Target, the putative Se/S carrier protein-like domain-containing protein from Clostridia: MKENKTFLATFLSVSHAVKFEKVLKQAGYYTYSIPVPREISSSCGIAVRFTGESTDFIEGFVKTHKLQMDRLYEVKENEDTGKKSYMLISDKP

Starting antibody Fv, numbered sequentially along each chain: VH: EVKLEESGGGLVQAGGSMKLSCVASGFDFQYGDYNWVRQSPEKGLEWVAEIRTELYNYATHYAESVKGRFSISRDDSRSTVYLQMNNLRAEDTGIYYCTREAPGLSGVMPYWGQGTSVTVSS VL: DIVLTQSPASLAVSPGQRATISCRPSESVKKKGDNYLNWFQQKPGQPPKLLIYAASNLESGVPARFTGSGSGTDFSLNIHPMEEDDIAMYFCQQAKTDSFTFGGGTKLEIK

In silico complex, binder last:
């Protein structure tokens, strides 16, 4: 059975984020660049939100394409409130 | 720049066979799940078949109405999806569209070809 | 297979007014908080165009006057304000199961 998952990746540099998003878009993923949510960092920065298949596949994708990211989160949305929560999956690729 | 282009349609007698092709470009082909969807005035839009990526061992799924008669396949090296249609019936008549699902969004089909027409004469 | 019942079959709406199209799956298309229900627009001689995915997410490049809502077995597509460019057939589609299905369609016309 197929399931949709939402991920958020953070980056130590803008160039890593740009390459990450470009490669995902070339593969056909729906991606969005957003400010790093305050829930996960008080620092300014850029993150890439995207949909994906699984943690293992996304980590393999990152290795295959030699992409660099800082942290990877799964994004969950509360059905009643619409509030997003971020569950840390990986703090380096 | 994303493009799906179907070919291979035409007129065929009932009981006959036909093979459709769909050439895809503009994305890394290997990350897409691909479908055939057909349309007729009588039945509207009808999903026909899906083939998944290598991650899922190229798993296939078929509409009940075509199981045992139709076979979907893909050749990632040629960026091409195929639909082999056997034992065709009048009810198989329609426009056949190739679609690409968005990776990680199950059954979400943002990309459609122009379609190829299939007419099954009784 | 999940049968998707659309209503009405045909709808005429004056420009500037609201059009509402209903889609009712024969069983819930919700799984783990996600609604596997998509909306398409189709104009004559063209393939279907994705408008809304997962019940309420607007596809890139689709005008904000299109709104999807609902959950489980009861979904709506709303168009407000109605424009002449919106004359088309509209279809819902479910992807909860491995056997995708489409609704029968709703024809939207100018009144």
């Amino acid at each position: 059975m197929k399931e949709n998952k939402t991920f958020l990746a953070t980056f130590l540099s803008v160039s890593h984020a740009v390459k990450f998003e470009k490669v995902l878009k070339q593969a056909g993923y729906y991606t969005y660049s957003i400010p790093v949510p305050r829930e996960i960092s008080s620092s300014c920065g850029i993150a890439v939100r995207f949909t994906g298949e699984s943690t293992d596949f996304i980590e393999g994708f990152v290795k295959t394409h030699k992409l660099q990211m800082d942290r990877l989160y799964e994004v969950k949305e509360n059905e009643d409130t619409g509030k997003k929560s971020y569950m840390l999956i990986s703090d380096k690729p | 720049e994303v493009k799906l282009e179907e070919s291979g349609g035409g007129l065929v007698q009932a009981g006959g066979s036909m093979k459709l092709s769909c050439v895809a470009s503009g994305f890394d082909f290997q990350y897409g799940d691909y479908n055939w969807v057909r349309q007729s005035p009588e039945k509207g839009l009808e999903w026909v078949a899906e083939i998944r990526t290598e991650l899922y061992n190229y798993a296939t799924h078929y509409a009940e109405s075509v199981k045992g008669r139709f076979s979907i396949s893909r050749d990632d090296s040629r960026s091409t999806v195929y639909l082999q249609m056997n034992n065709l019936r009048a009810e198989d008549t329609g426009i056949y569209y190739c679609t690409r699902e968005a990776p990680g969004l199950s059954g979400v089909m943002p990309y459609w070809g122009q379609g190829t027409s299939v007419t099954v004469s009784s | 297979d999940i049968v998707l019942t659309q209503s009405p079959a045909s709808l005429a709406v004056s420009p500037g007014q609201r059009a509402t199209i209903s889609c009712r799956p024969s069983e819930s298309v919700k799984k783990k908080g996600d609604n596997y229900l998509n909306w398409f627009q189709q104009k004559p001689g063209q393939p279907p165009k994705l408008l809304i995915y997962a019940a309420s997410n607007l596809e890139s490049g689709v005008p904000a006057r299109f709104t999807g809502s609902g959950s489980g077995t009861d979904f709506s597509l709303n168009i407000h304000p109605m424009e002449e460019d919106d004359i088309a057939m509209y279809f819902c589609q479910q992807a909860k199961t491995d056997s995708f299905t489409f609704g029968g369609g709703t024809k939207l016309e100018i009144k």

Every structure and binding outcome described here is a computational prediction rather than a measurement.

## Variant 1: heavy-chain D28T

How does D28T in CDR-H1 alter the interaction with the target?

Prediction: It leaves the interaction about the same, so the starting design remains the running best. Aspartate rests against target Q26 and A27 and makes a backbone-to-backbone hydrogen bond with Q26. Threonine keeps that bond and the A27 contact, suggesting that the backbone matters more here than the charge.

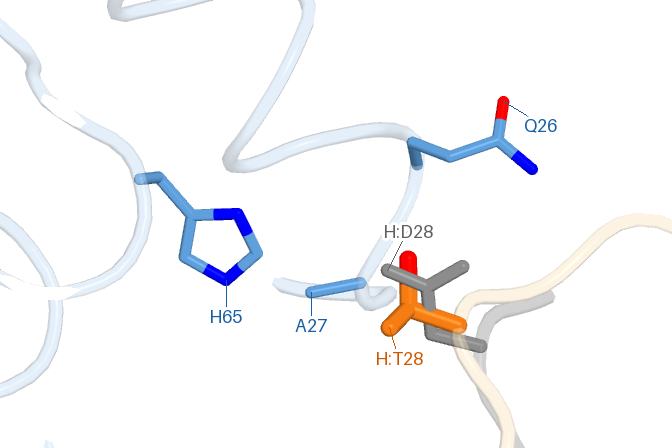
Heavy-chain D28T beside target Q26, A27 and H65, with the old side chain gray, the new one orange and the target's residues blue. These views use one predicted model apiece and draw its polar contacts as dashes; only those that persist from model to model count as bonds in the text.

## Variant 2: heavy-chain G104H

Is binding better after G104H in CDR-H3, or not?

Prediction: Not. It is far worse, and glycine stays. Glycine only grazes target N4, K5, T51, G52 and E53, and with histidine the complex cannot be modelled with confidence. There may be no room for a ring, or the loop may need glycine's flexibility.

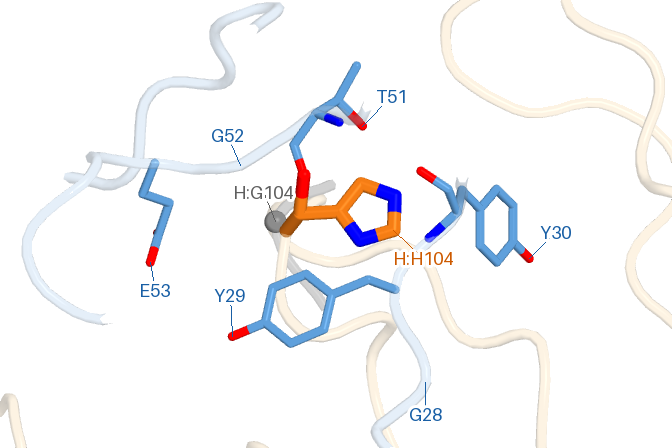
Heavy-chain G104H near target Y30, T51, G52 and E53.

## Variant 3: heavy-chain F27Q

Would F27Q in CDR-H1 count as an affinity-maturing change?

Prediction: No, it erodes affinity and is dropped. Phenylalanine lies against target G28, whereas glutamine merely brushes target Q26, A27 and H65. Heavy-chain D28 loses its backbone bond to target Q26, and heavy-chain Y31 its contacts with target A27 and H65. New polar contacts with target H65 and E53 do not compensate. The ring probably helps position the whole loop.

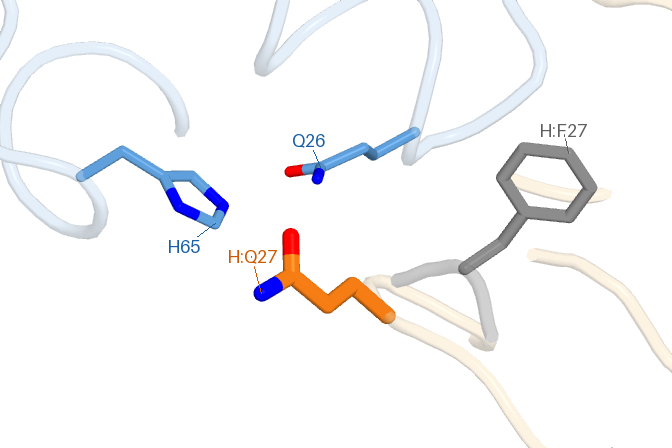
Heavy-chain F27Q near target Q26 and H65, with the old binder laid onto the new pose.

## Variant 4: heavy-chain S106H

What does S106H in CDR-H3 do to the interaction?

Prediction: It makes little difference and is not kept. Serine touches target K2 and hydrogen-bonds through the backbone to target N4, while histidine hardly reaches N4. Heavy-chain E50 and E101 also lose their salt bridges to target K2. The contacts do not explain why these losses cost so little.

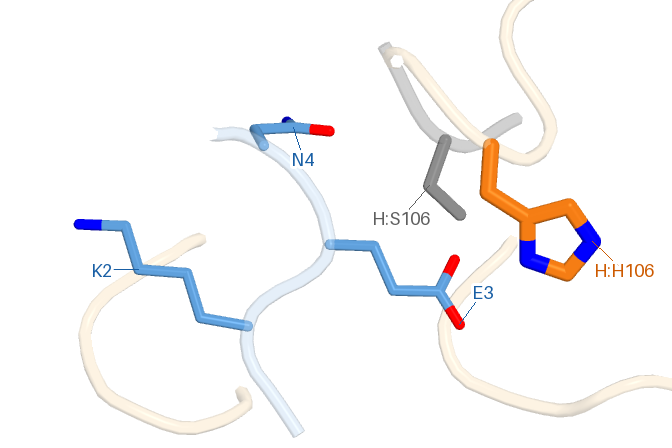
Heavy-chain S106H beside target K2, E3 and N4.

## Variant 5: light-chain K31H

Does K31H in CDR-L1 make binding better, or not?

Prediction: Better, yes, and this variant becomes the running best. Lysine touches target M1 and forms a salt bridge with target E3. Histidine gives up the bridge but lies against both residues, and light-chain K96 now meets M1 too. A compact ring may fit the target's N-terminus better than a flexible, charged chain, especially with light-chain K32 already there to pair with E3.

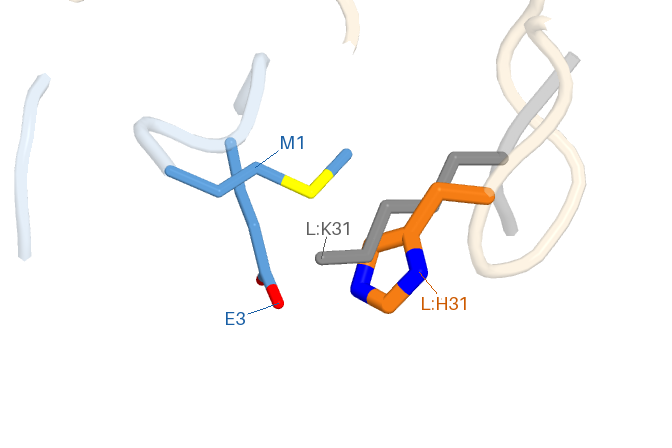
Light-chain K31H beside target M1 and E3.

## Variant 6: heavy-chain Y31M

Is Y31M in CDR-H1 an affinity-maturing replacement?

Prediction: No, affinity falls, and tyrosine stays. Tyrosine sits against the target's helical residues A27, F57 and F61 and hydrogen-bonds to target H65. Methionine keeps only the two phenylalanines, and heavy-chain D28 lets go of target Q26 and A27. Heavy-chain R52 and Y56 gain bonds to target E53, but hydrophobic bulk alone seems a poor substitute for a ring with a hydroxyl.

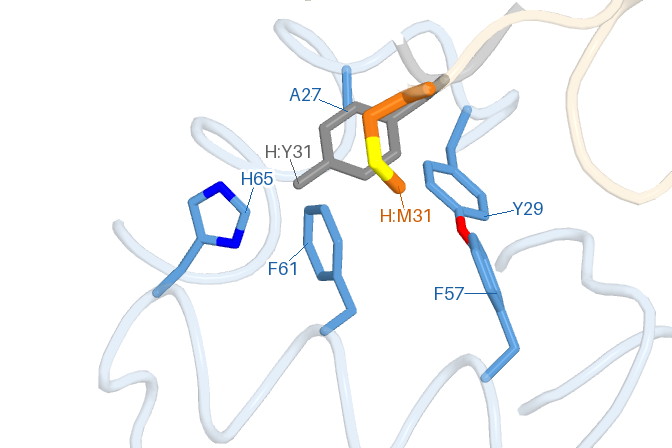
Heavy-chain Y31M among target A27, F57, F61 and H65.

## Variant 7: heavy-chain Y31R

How does Y31R, at the same position, change the interaction?

Prediction: The interaction is greatly diminished, and the replacement is discarded. Where tyrosine spans target A27, F57, F61 and H65, arginine yields no reliable model of the complex. A positive charge is probably hard to accommodate on this largely nonpolar patch.

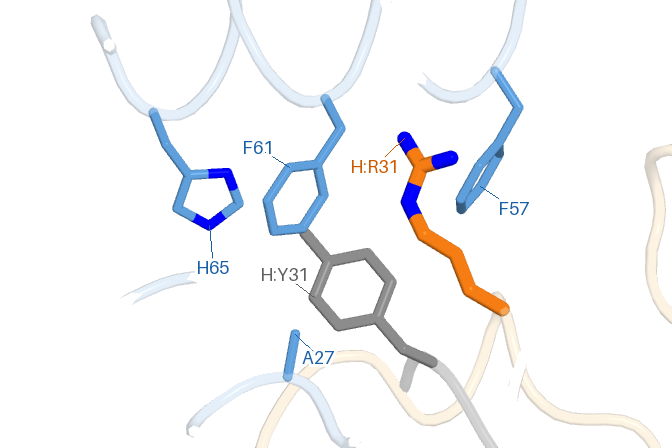
Heavy-chain Y31R with target A27, F57, F61 and H65.

## Variant 8: heavy-chain R52Y

Is binding improved by R52Y in CDR-H2, or not?

Prediction: Not. It is worse, so arginine stays. Arginine lies against target K2 despite their like charges. Tyrosine keeps the contact without the repulsion, and heavy-chain Y56 joins it. However, heavy-chain E50 and E101 lose their salt bridges to target K2, and light-chain K30 loses its bridge to target E79. Arginine may help organize the surrounding acidic residues, although S106H loses the same K2 bridges at little cost.

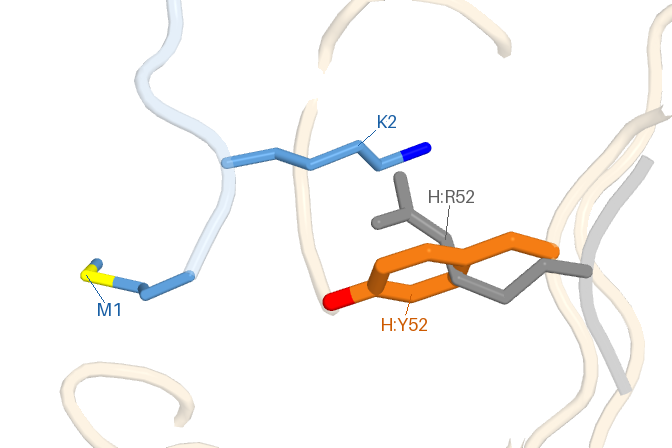
Heavy-chain R52Y beside target M1 and K2.

## Variant 9: light-chain D34N

Would D34N in CDR-L1 be considered affinity-maturing?

Prediction: Yes, it matures affinity and joins light-chain K31H in the running best. Aspartate scarcely contacts target N4, while asparagine hydrogen-bonds to its backbone. The likely advantage is that an amide can donate a hydrogen bond, which a carboxylate cannot.

Elsewhere, heavy-chain R52 and Y56 gain bonds to target E53, while heavy-chain D28, Y31 and P110 lose contact with target A27, F57 and Y30, respectively.

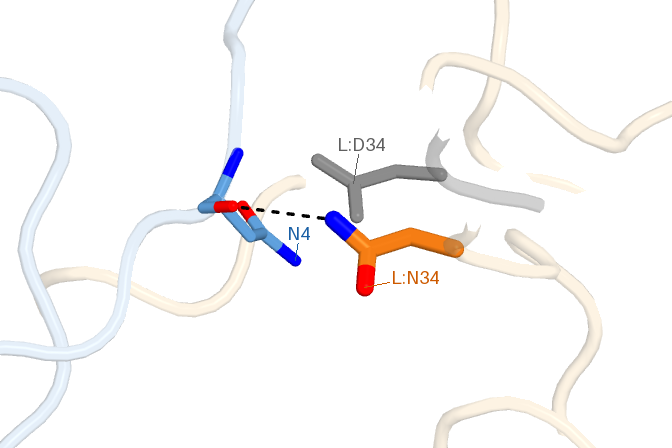
Light-chain D34N beside target N4.

## Variant 10: heavy-chain Y31D

What effect does Y31D in CDR-H1 have on the interaction?

Prediction: It weakens the interaction sharply and is not carried forward. Like tyrosine in the running best, aspartate touches target A27 and F61 and hydrogen-bonds to target H65. Heavy-chain F27 leaves target G28 and light-chain G33 loses its bond to target E79, while heavy-chain Y56 reaches target F57. The retained contacts may hide the cost of burying a charge. Together with methionine and arginine, this suggests a preference for an uncharged aromatic side chain.

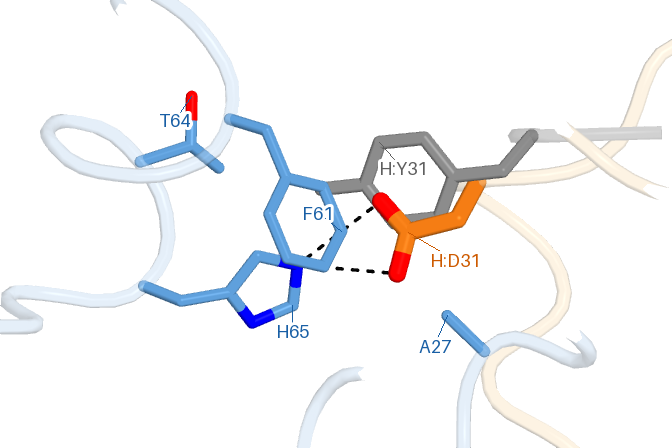
Heavy-chain Y31D near target A27, F61, T64 and H65.

## Variant 11: heavy-chain A102V

Is binding better with A102V in CDR-H3, or not?

Prediction: Better, yes. The running best now carries it alongside light-chain K31H and D34N. Both alanine and valine rest on target Y30, and with valine, heavy-chain Y31 regains target F57. The branched side chain plausibly covers more of the target's ring and steadies the loop.

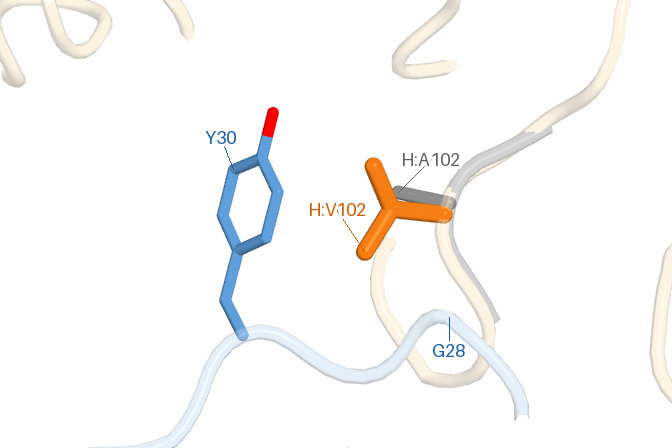
Heavy-chain A102V beside target G28 and Y30.

## Variant 12: heavy-chain D28T

Does D28T in CDR-H1 mature affinity in the current running best?

Prediction: No, affinity stays about flat, and aspartate remains. The backbone-to-backbone bond with target Q26 persists, and threonine trades a packing contact with Q26 for another hydrogen bond to its backbone. Again, either side chain seems to serve.

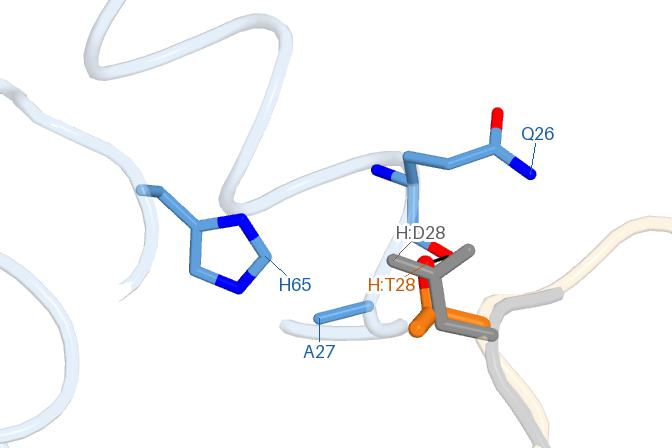
Heavy-chain D28T near target Q26, A27 and H65.

## Variant 13: light-chain E59R

How does E59R in CDR-L2 alter the interaction?

Prediction: It leaves it essentially unaltered and is not adopted. Glutamate touches and hydrogen-bonds to target Y30, whereas arginine makes no lasting contact. Heavy-chain G26 gains a backbone bond to target Q26, and heavy-chain Y31 loses target F57. The glutamate's bond appears dispensable, perhaps because water can replace it.

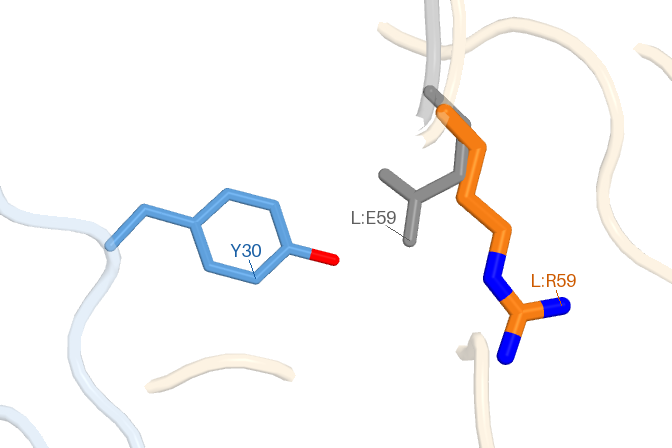
Light-chain E59R near target Y30.

## Variant 14: heavy-chain N57S

Does binding improve after N57S in CDR-H2, or not?

Prediction: Not better; it is about unchanged, and asparagine stays. Neither residue is in steady contact with the target, so exchanging one small polar side chain for another probably has little to act on.

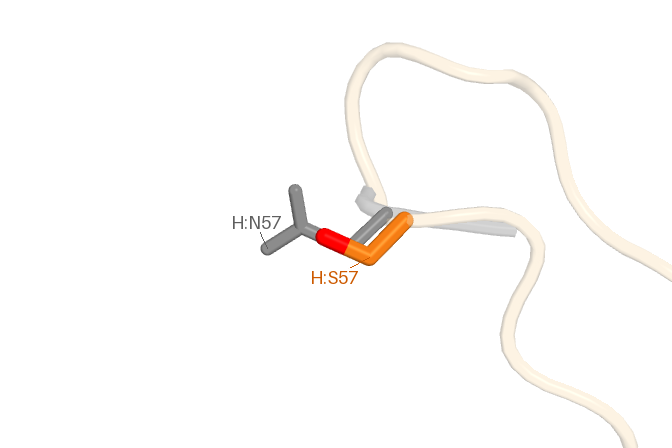
Heavy-chain N57S, with no target residue close enough to be drawn.

## Variant 15: light-chain Y53F

Would the framework replacement Y53F count as affinity-maturing?

Prediction: No, affinity holds roughly level, and tyrosine is retained. Tyrosine lies against target Y30 and hydrogen-bonds to target Y32 on a strand. Phenylalanine lacks the hydroxyl and keeps only the Y30 contact, which suggests that the hydrogen bond adds little.

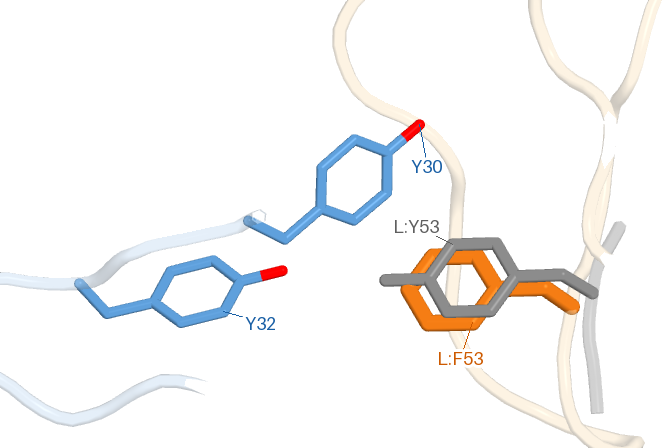
Light-chain Y53F beside target Y30 and Y32.

## Variant 16: heavy-chain L55K

What does L55K in CDR-H2 do to the interaction?

Prediction: The interaction is much the same, so leucine stays. Both side chains rest on target F57. Lysine's hydrocarbon stem can probably stand in for leucine while its charged tip stays in water.

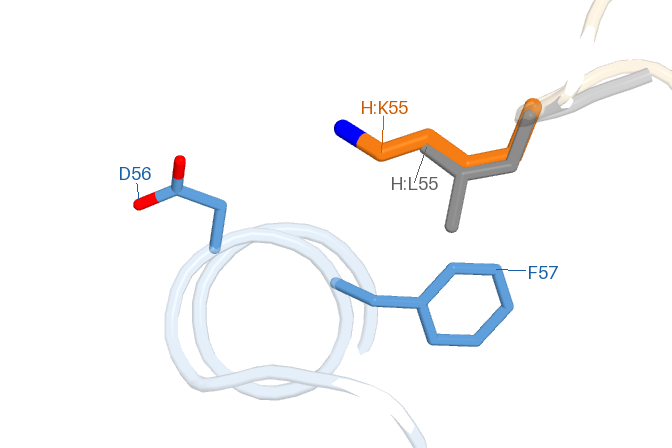
Heavy-chain L55K near target D56 and F57.

## Variant 17: heavy-chain V102G

Is binding better after V102G in CDR-H3, or not?

Prediction: Not. It is much worse, and valine stays. Glycine loses valine's contact with target Y30 and only skims target G28. Light-chain K30 loses its salt bridge to target E79, and light-chain Y36 its packing against target N4. Heavy-chain P110 reaches target Y30 and heavy-chain G26 bonds to target Q26, without making up the loss. From glycine through alanine to valine, added nonpolar bulk appears to help, possibly by both filling space and stiffening the loop.

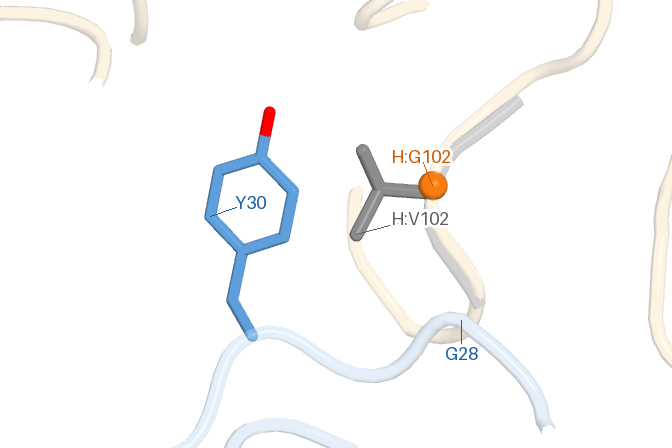
Heavy-chain V102G beside target G28 and Y30.

## Variant 18: heavy-chain Y56R

Is Y56R in CDR-H2 an affinity-maturing change?

Prediction: No, affinity barely moves, and tyrosine is kept. Its hydrogen bond to target E53 becomes a salt bridge with arginine. Heavy-chain R52 already pairs with that glutamate, so another positive charge may add little.

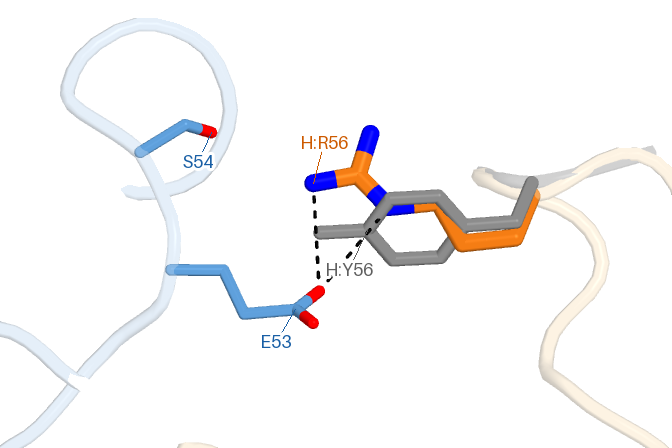
Heavy-chain Y56R near target E53 and S54.

## What the predictions favor

The best design overall is variant 11, combining light-chain K31H and D34N with heavy-chain A102V. It is predicted to bind far better than the starting design, with a confidently modelled interface.

Final sequence: VH: EVKLEESGGGLVQAGGSMKLSCVASGFDFQYGDYNWVRQSPEKGLEWVAEIRTELYNYATHYAESVKGRFSISRDDSRSTVYLQMNNLRAEDTGIYYCTREVPGLSGVMPYWGQGTSVTVSS VL: DIVLTQSPASLAVSPGQRATISCRPSESVKHKGNNYLNWFQQKPGQPPKLLIYAASNLESGVPARFTGSGSGTDFSLNIHPMEEDDIAMYFCQQAKTDSFTFGGGTKLEIK

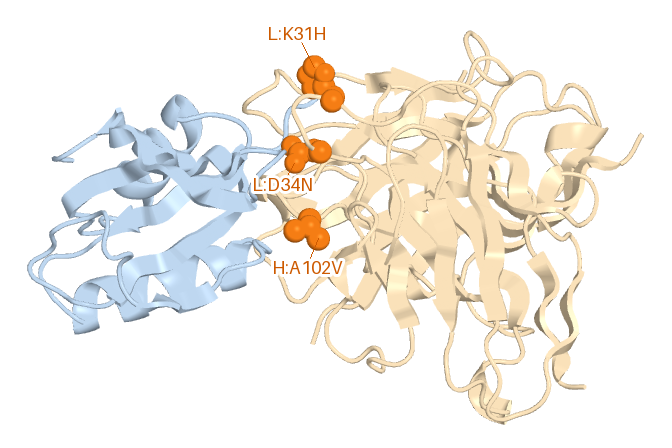
The whole final complex, with the target pale blue, the binder pale orange and the side chains that differ from the start as orange spheres.

At the target's N-terminus, the predictions favor histidine at light-chain 31 against M1 and a neutral amide at light-chain 34 for the backbone of N4. Target K2 is met by heavy-chain D33, E50 and E101, and arginine is preferred to tyrosine beside them at heavy-chain 52, where it also pairs with target E53.

Along the target's G28 to Y30 loop, they favor phenylalanine at heavy-chain 27 and a branched nonpolar residue such as valine at heavy-chain 102, with glycine kept at heavy-chain 104. The helical patch of target A27, F57, F61 and H65 is best served by tyrosine at heavy-chain 31.

Heavy-chain 28, 55, 56, 57 and 106 and light-chain 53 and 59 tolerate the replacements tried, with no clear predicted gain. The changes to avoid most are a charge at heavy-chain 31, a bulky residue such as histidine at heavy-chain 104, and removal of the side chain at heavy-chain 102.